User: How can a helical binder grip a site made of short strands and glycine-rich loops, where exposed backbone lies among scattered charged and nonpolar side chains? The target is a bacterial Rieske domain-containing protein.

Target sequence: MDDFVKVATVAEIPVGRMKTVMVGGKRVAVANVDGEFFAIDDVCSHEECSLGSEGYLDGNVVICGCHGSNFDVTTGKVLSLPAPTDVTSYQTKVENGNIFVKL

Starting minibinder, 93 residues: GGDYSRAEFRAFVAELLKPVREENRRMVRVIRANLDLLDPEIRARARAFREAHSRLYELMYARDPADIDEMRELFREMRRYLDEIRALIAAKQ

Predicted complex (target, then binder):
Amino acid sequence: MDDFVKVATVAEIPVGRMKTVMVGGKRVAVANVDGEFFAIDDVCSHEECSLGSEGYLDGNVVICGCHGSNFDVTTGKVLSLPAPTDVTSYQTKVENGNIFVKL
Amino acid sequence: GGDYSRAEFRAFVAELLKPVREENRRMVRVIRANLDLLDPEIRARARAFREAHSRLYELMYARDPADIDEMRELFREMRRYLDEIRALIAAKQ
């Protein structure tokens, strides 16, 4: 069984942009980093702000719009305070112009 | 000047925290409204802003009153970088 869920088309997420999507009832932020797609939990570990819809992307760094915590979108690793912990990263694949995410 | 108590440090952080948060929100709003205009000069200043912000939080958590003057300067740097980003964006209009 393939656990990958289609979440968007590649055209929907230009280079340097992000989109918040729903996968199995969970919010996920999908980022286009130089033509590669990465997925992390959308909920900032500090205070439940949306990384994908309220943050921005600079290279592989996502910046939370509420309190300014940084995360590495390729790994989910927290890079700066005040966020206390990493967020989860998820596998992605692209097939026929569609982006898929696996929880 | 420059010789602060722990109580003065706590009062300073209590007054600084909201302005720091709001400056970050302003930065994010400016960047998100101008994603098509982000060139290397703007990106470099956004990184410098984030570095100052990150260092400022590190000092808040270290709770050393000797750092108050550095914390003031870091906040001024955040404001300067955002002003520069706004000016660079305005020049593209």

Advisor: It has to match a mixed surface in both shape and chemistry. Every verdict on binding here comes from a computed assessment of the interface, and the structures are also predicted rather than measured.

At the start, binder helix 1 lies against the target's R17, S53 to Y56, G65 and H67. Helix 2 runs from the target's D58 past I63, N70 and H67 to L81 and P82. Each variant is built on and compared with the current lead, the best design so far, and all substitutions are in the binder.

User: What does Y57W do in helix 2?

Advisor: Computed binding stays about level, so the starting design remains the current lead. Tyrosine rests against the target's L81 and P82, and tryptophan keeps both contacts while also reaching H67. A larger aromatic ring seems to fit without adding any benefit.

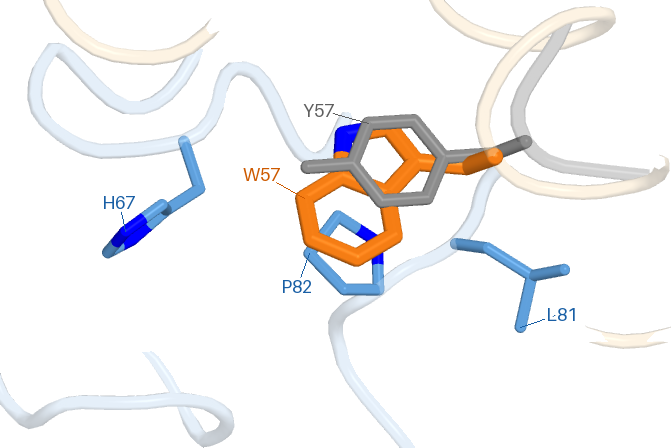
Y57W beside target H67, L81 and P82, with the old side chain in gray, the new one in orange and target residues in blue. These views use one predicted model apiece and draw its polar contacts as dashes; a bond that most other predictions lack is treated as absent in the text.

User: And H53Y, one turn earlier?

Advisor: That variant scores below the current lead. Tyrosine keeps histidine's hydrogen bond to the target's H67 backbone and its contact with G68, and adds packing against H67. However, binder R50 loses its hydrogen bond to target N70, so the bigger ring may disturb its neighbours.

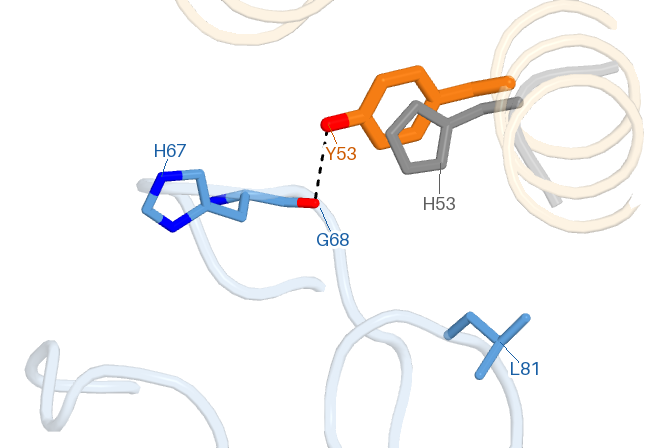
H53Y with target H67, G68 and L81.

User: What about E58D?

Advisor: It scores about the same and is not kept. Either acid at this helix 2 position only grazes the target's L81, which may be why shortening the side chain matters little.

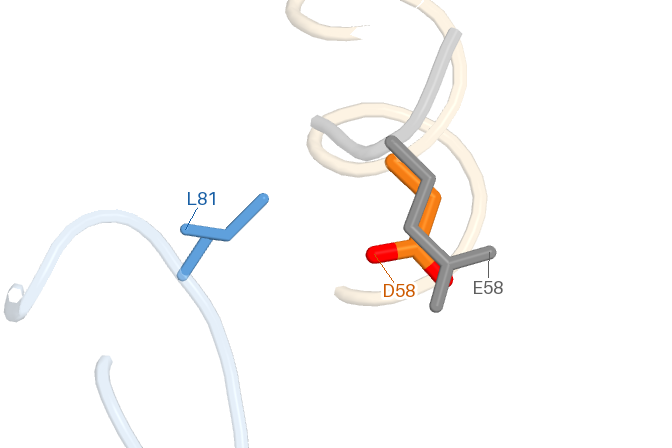
E58D near target L81.

User: How does R32A fare in helix 1?

Advisor: It is predicted to bind worse. Arginine hydrogen-bonds to the backbone of target S53 and G55 and lies against E54 and G55. Alanine has neither the reach nor the side-chain donors for this, and makes no lasting contact.

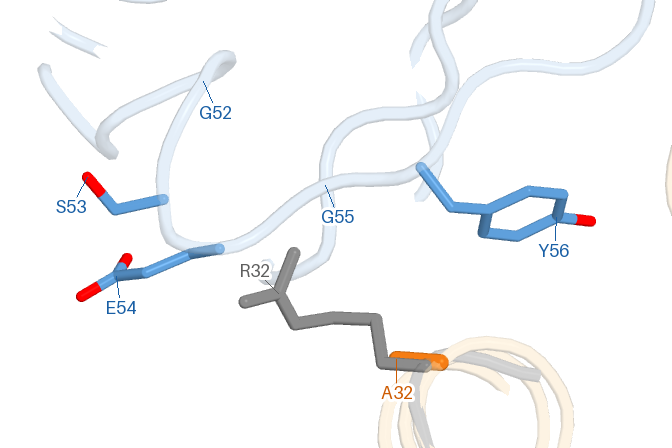
R32A beside the target stretch from G52 to Y56.

User: And R32Y?

Advisor: Computed binding goes down sharply. Tyrosine only brushes target S53 and G55, and arginine's hydrogen bonds are gone. Bulk appears to be no substitute for a flexible side chain that can donate to backbone carbonyls.

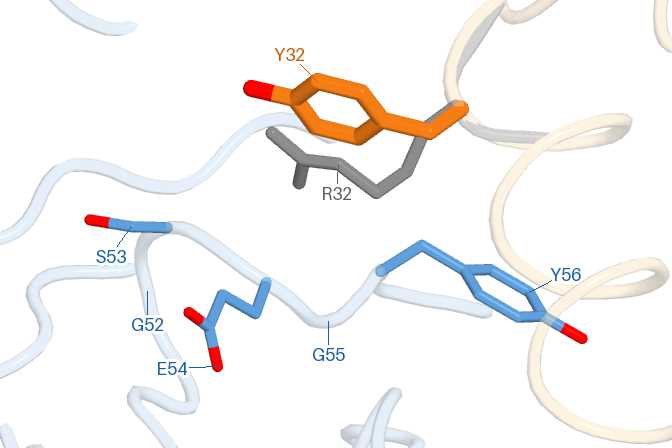
R32Y with target S53, E54 and G55.

User: What happens with R21E+H53N?

Advisor: The pair is predicted to bind better and becomes the current lead. In helix 1, E21 rests against target H67, as arginine does. In helix 2, N53 keeps the hydrogen bond to that residue's backbone but gives up contact with target G68. Binder N24 also comes against H67. This comparison alone cannot apportion the gain between the substitutions.

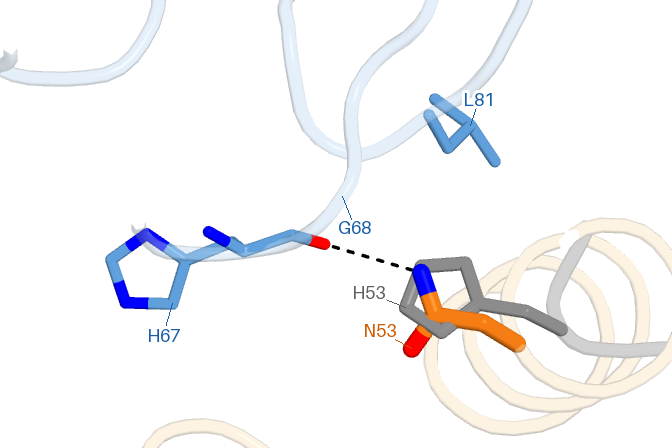
H53N with target H67, G68 and L81.

User: How about Y57K?

Advisor: This variant scores far below the current lead. Lysine forms a hydrogen bond to the target's H67 backbone but abandons tyrosine's packing against L81 and P82. A polar bond probably cannot make up for uncovering that nonpolar patch.

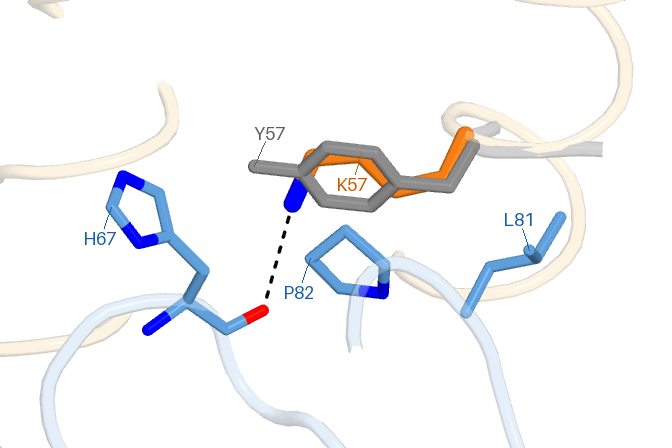
Y57K beside target H67, L81 and P82.

User: What comes of I31E+Y57D?

Advisor: It is predicted to bind far worse. In the current lead, I31 in helix 1 touches target Y56, while Y57 covers target L81 and P82. The variant cannot be placed reliably on the target, so its contacts are unknown. Putting charge into two hydrophobic contacts is a plausible cause.

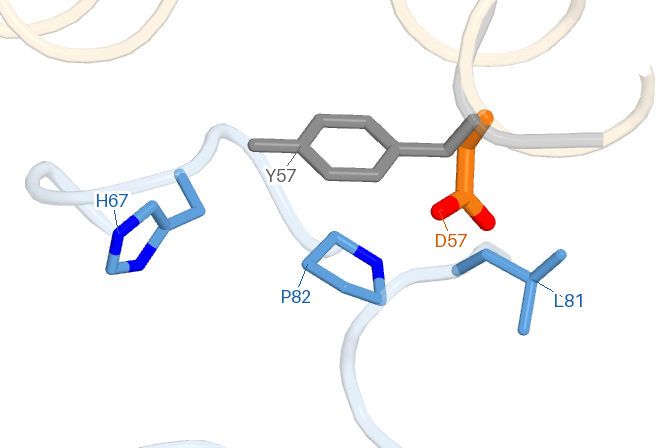
Y57D, with the variant laid onto the earlier design's pose, near target H67, L81 and P82.

User: What does L35Y do in helix 1?

Advisor: Computed binding goes up, and the substitution is carried forward. Like leucine, tyrosine lies against target R17, and an aromatic face may suit arginine's flat, positive group better. Elsewhere, binder R25 and R32 gain hydrogen bonds to the backbone of target G65 and G52 respectively, although binder D36 loses its salt bridge with R17.

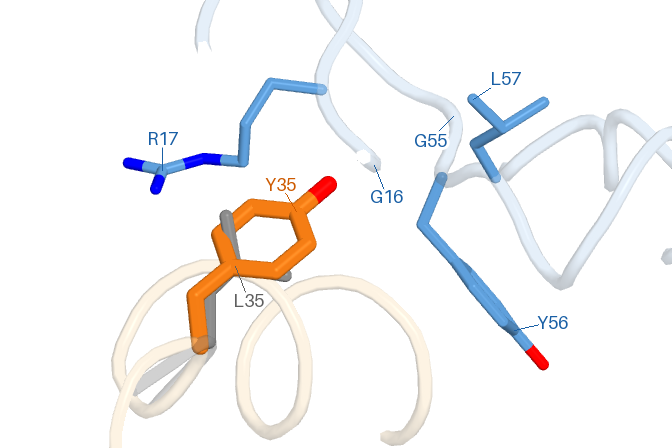
L35Y with target G16, R17 and Y56.

User: And N24R, in the same helix?

Advisor: It scores far below the current lead. Asparagine sits against target H67, and arginine keeps that contact while touching C66 and bonding to its backbone. But binder E21 loses its contact with target H67, and binder R25 loses those with G65 and C66. The long side chain may crowd its neighbours off the loop.

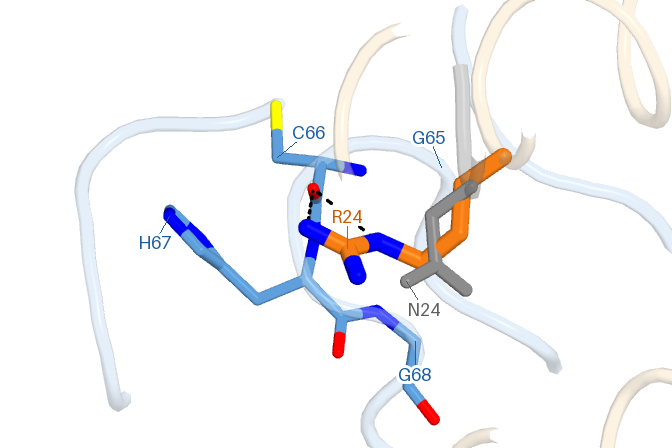
N24R beside target G65, C66, H67 and G68.

User: What if N53H restores the original histidine?

Advisor: The reversal is predicted to bind worse, so N53 stays. Both residues bond to the target's H67 backbone, and histidine regains contact with G68, while several helix 1 contacts rearrange. This isolates a benefit of asparagine in the current lead, perhaps because it makes the same bond with less bulk.

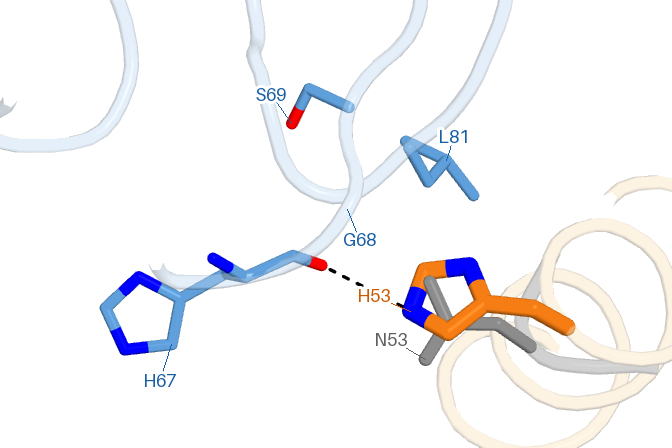
N53H with target H67, G68, S69 and L81.

User: How does Y57E compare?

Advisor: Computed binding goes down steeply. Glutamate still touches target L81 and P82 but lacks the H67 contact that tyrosine now makes, and binder Y61 slips off P82. A carboxylate is probably a poor cover for these nonpolar side chains.

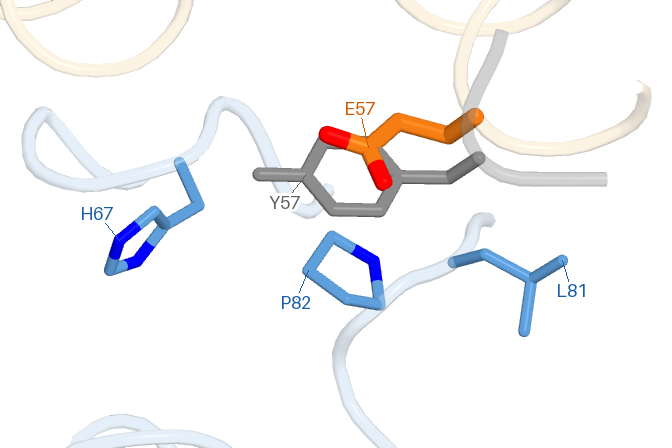
Y57E near target H67, L81 and P82.

User: What about R25V+V28H in helix 1?

Advisor: Together they score far below the current lead. R25 lies against target C66 and shares a main-chain hydrogen bond with G65, whereas valine hardly reaches either. Binder V28 nestles among target G55, Y56 and G65; histidine leaves Y56 and bonds to the E54 backbone. Its bulk may lift the helix off this close-fitting surface, though either substitution could be responsible.

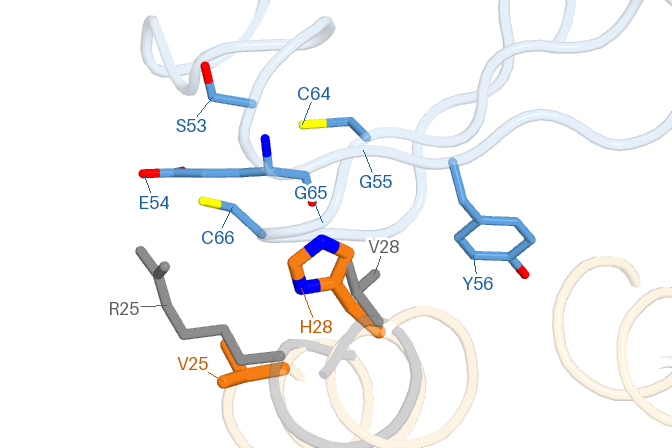
R25V+V28H with target E54, G55, Y56, G65 and C66.

User: And Y57F+Y61S in helix 2?

Advisor: This variant is predicted to bind worse. Phenylalanine preserves the contacts with target H67, L81 and P82, but serine only skims L81, where binder Y61 covers both L81 and P82. That suggests the missing ring at 61 is the cost, although neither substitution is tested alone.

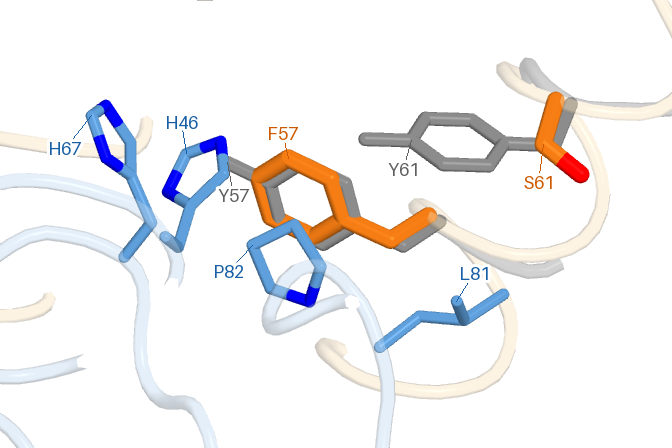
Y57F+Y61S beside target H46, H67, L81 and P82.

User: What does E21L+Y57L give?

Advisor: Computed binding goes down a long way. L21 touches target H67 as glutamate does, but L57 makes only glancing contact with target H67, L81 and P82. Binder N53 also loses its hydrogen bond to the H67 backbone. Hydrophobicity without a ring's reach may be insufficient at 57, though E21L could contribute too.

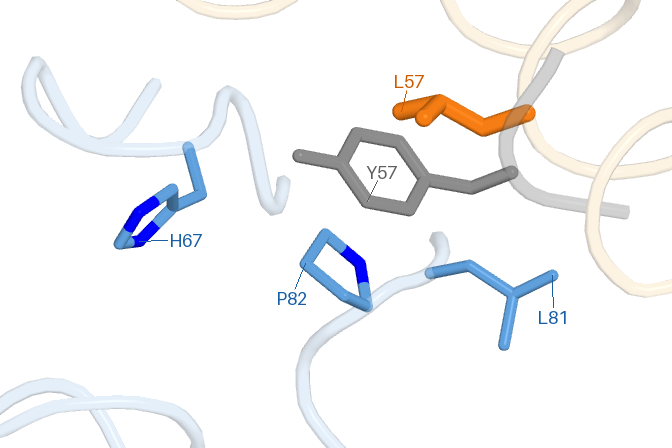
Y57L with target H67, L81 and P82.

User: How does R50N fare in helix 2?

Advisor: It scores above the current lead and takes its place. Asparagine gives up arginine's packing and salt bridge with target D58 but retains the I63 contact and the hydrogen bond to N70. Among other shifts, binder N24 gains hydrogen bonds to the backbone of target C64 and C66. A compact polar residue may let the helices settle more favourably.

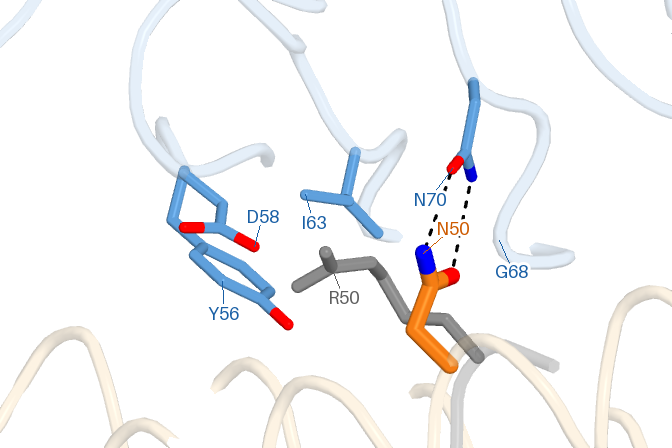
R50N among target Y56, D58, I63 and N70.

User: And R47E, a turn away?

Advisor: That variant is predicted to bind far worse. Arginine forms a salt bridge with target D58, and glutamate puts a negative charge beside it instead. Attraction probably gives way to repulsion.

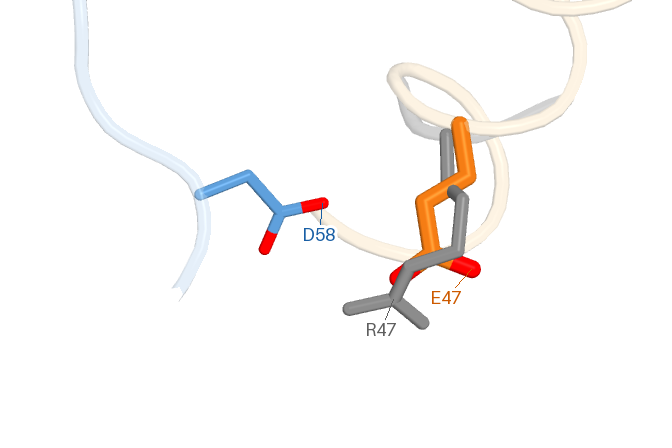
R47E near target D58.

User: What about N50L?

Advisor: Computed binding goes down. Leucine keeps contact with target I63 and adds G68, but cannot hydrogen-bond to N70. Binder N24 also loses its bonds to the backbone of target C64 and C66. Since leucine is close to asparagine in shape, the polar amide seems to matter.

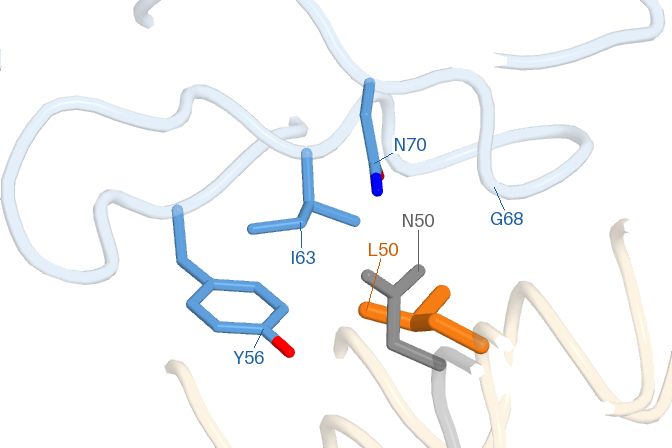
N50L with target Y56, I63, G68 and N70.

User: What does R25D do?

Advisor: It scores below the current lead. This helix 1 position gains a main-chain hydrogen bond with target G65 but loses arginine's packing against C66, and binder N24 again loses its bonds to target C64 and C66. The longer side chain may help seat the helix on this loop.

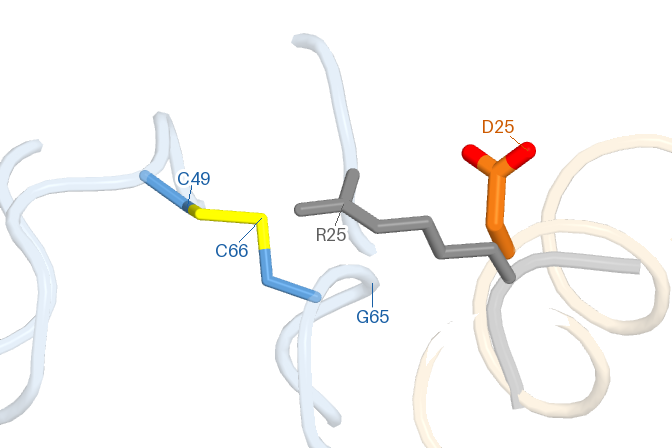
R25D beside target C49, G65 and C66.

User: Which design is best overall, and what does this target want?

Advisor: The best carries R21E+L35Y+R50N+H53N. It is predicted to bind far better than the start, with a confidently modelled interface.

Its sequence: GGDYSRAEFRAFVAELLKPVEEENRRMVRVIRANYDLLDPEIRARARAFNEANSRLYELMYARDPADIDEMRELFREMRRYLDEIRALIAAKQ

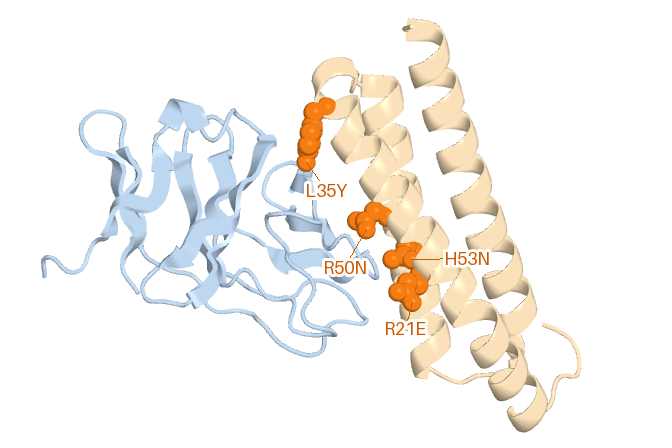
The whole final complex, with the target in pale blue, the binder in pale orange and side chains that differ from the start as orange spheres.

On binder helix 1, the predictions favor hydrogen bonds to exposed target backbone: compact N24 to C64 and C66, and long R32 to S53 and G55. Nonpolar M27, V28 and I31 gather around target Y56, aromatic Y35 and acidic D36 meet target R17, and R25 lies along target C66. Binder E21 hydrogen-bonds to target H67, though its separate value is untested.

On helix 2, they favor a positive residue at 47 opposite target D58, small amides at 50 and 53 for target N70 and the H67 backbone, and aromatic rings at 57 and probably 61 over target L81 and P82.

They argue against charge at binder position 57, acids at 25 or 47, alanine or tyrosine at 32, leucine at 50, and bulkier replacements for the asparagines at 24 and 53, even when those add contacts of their own.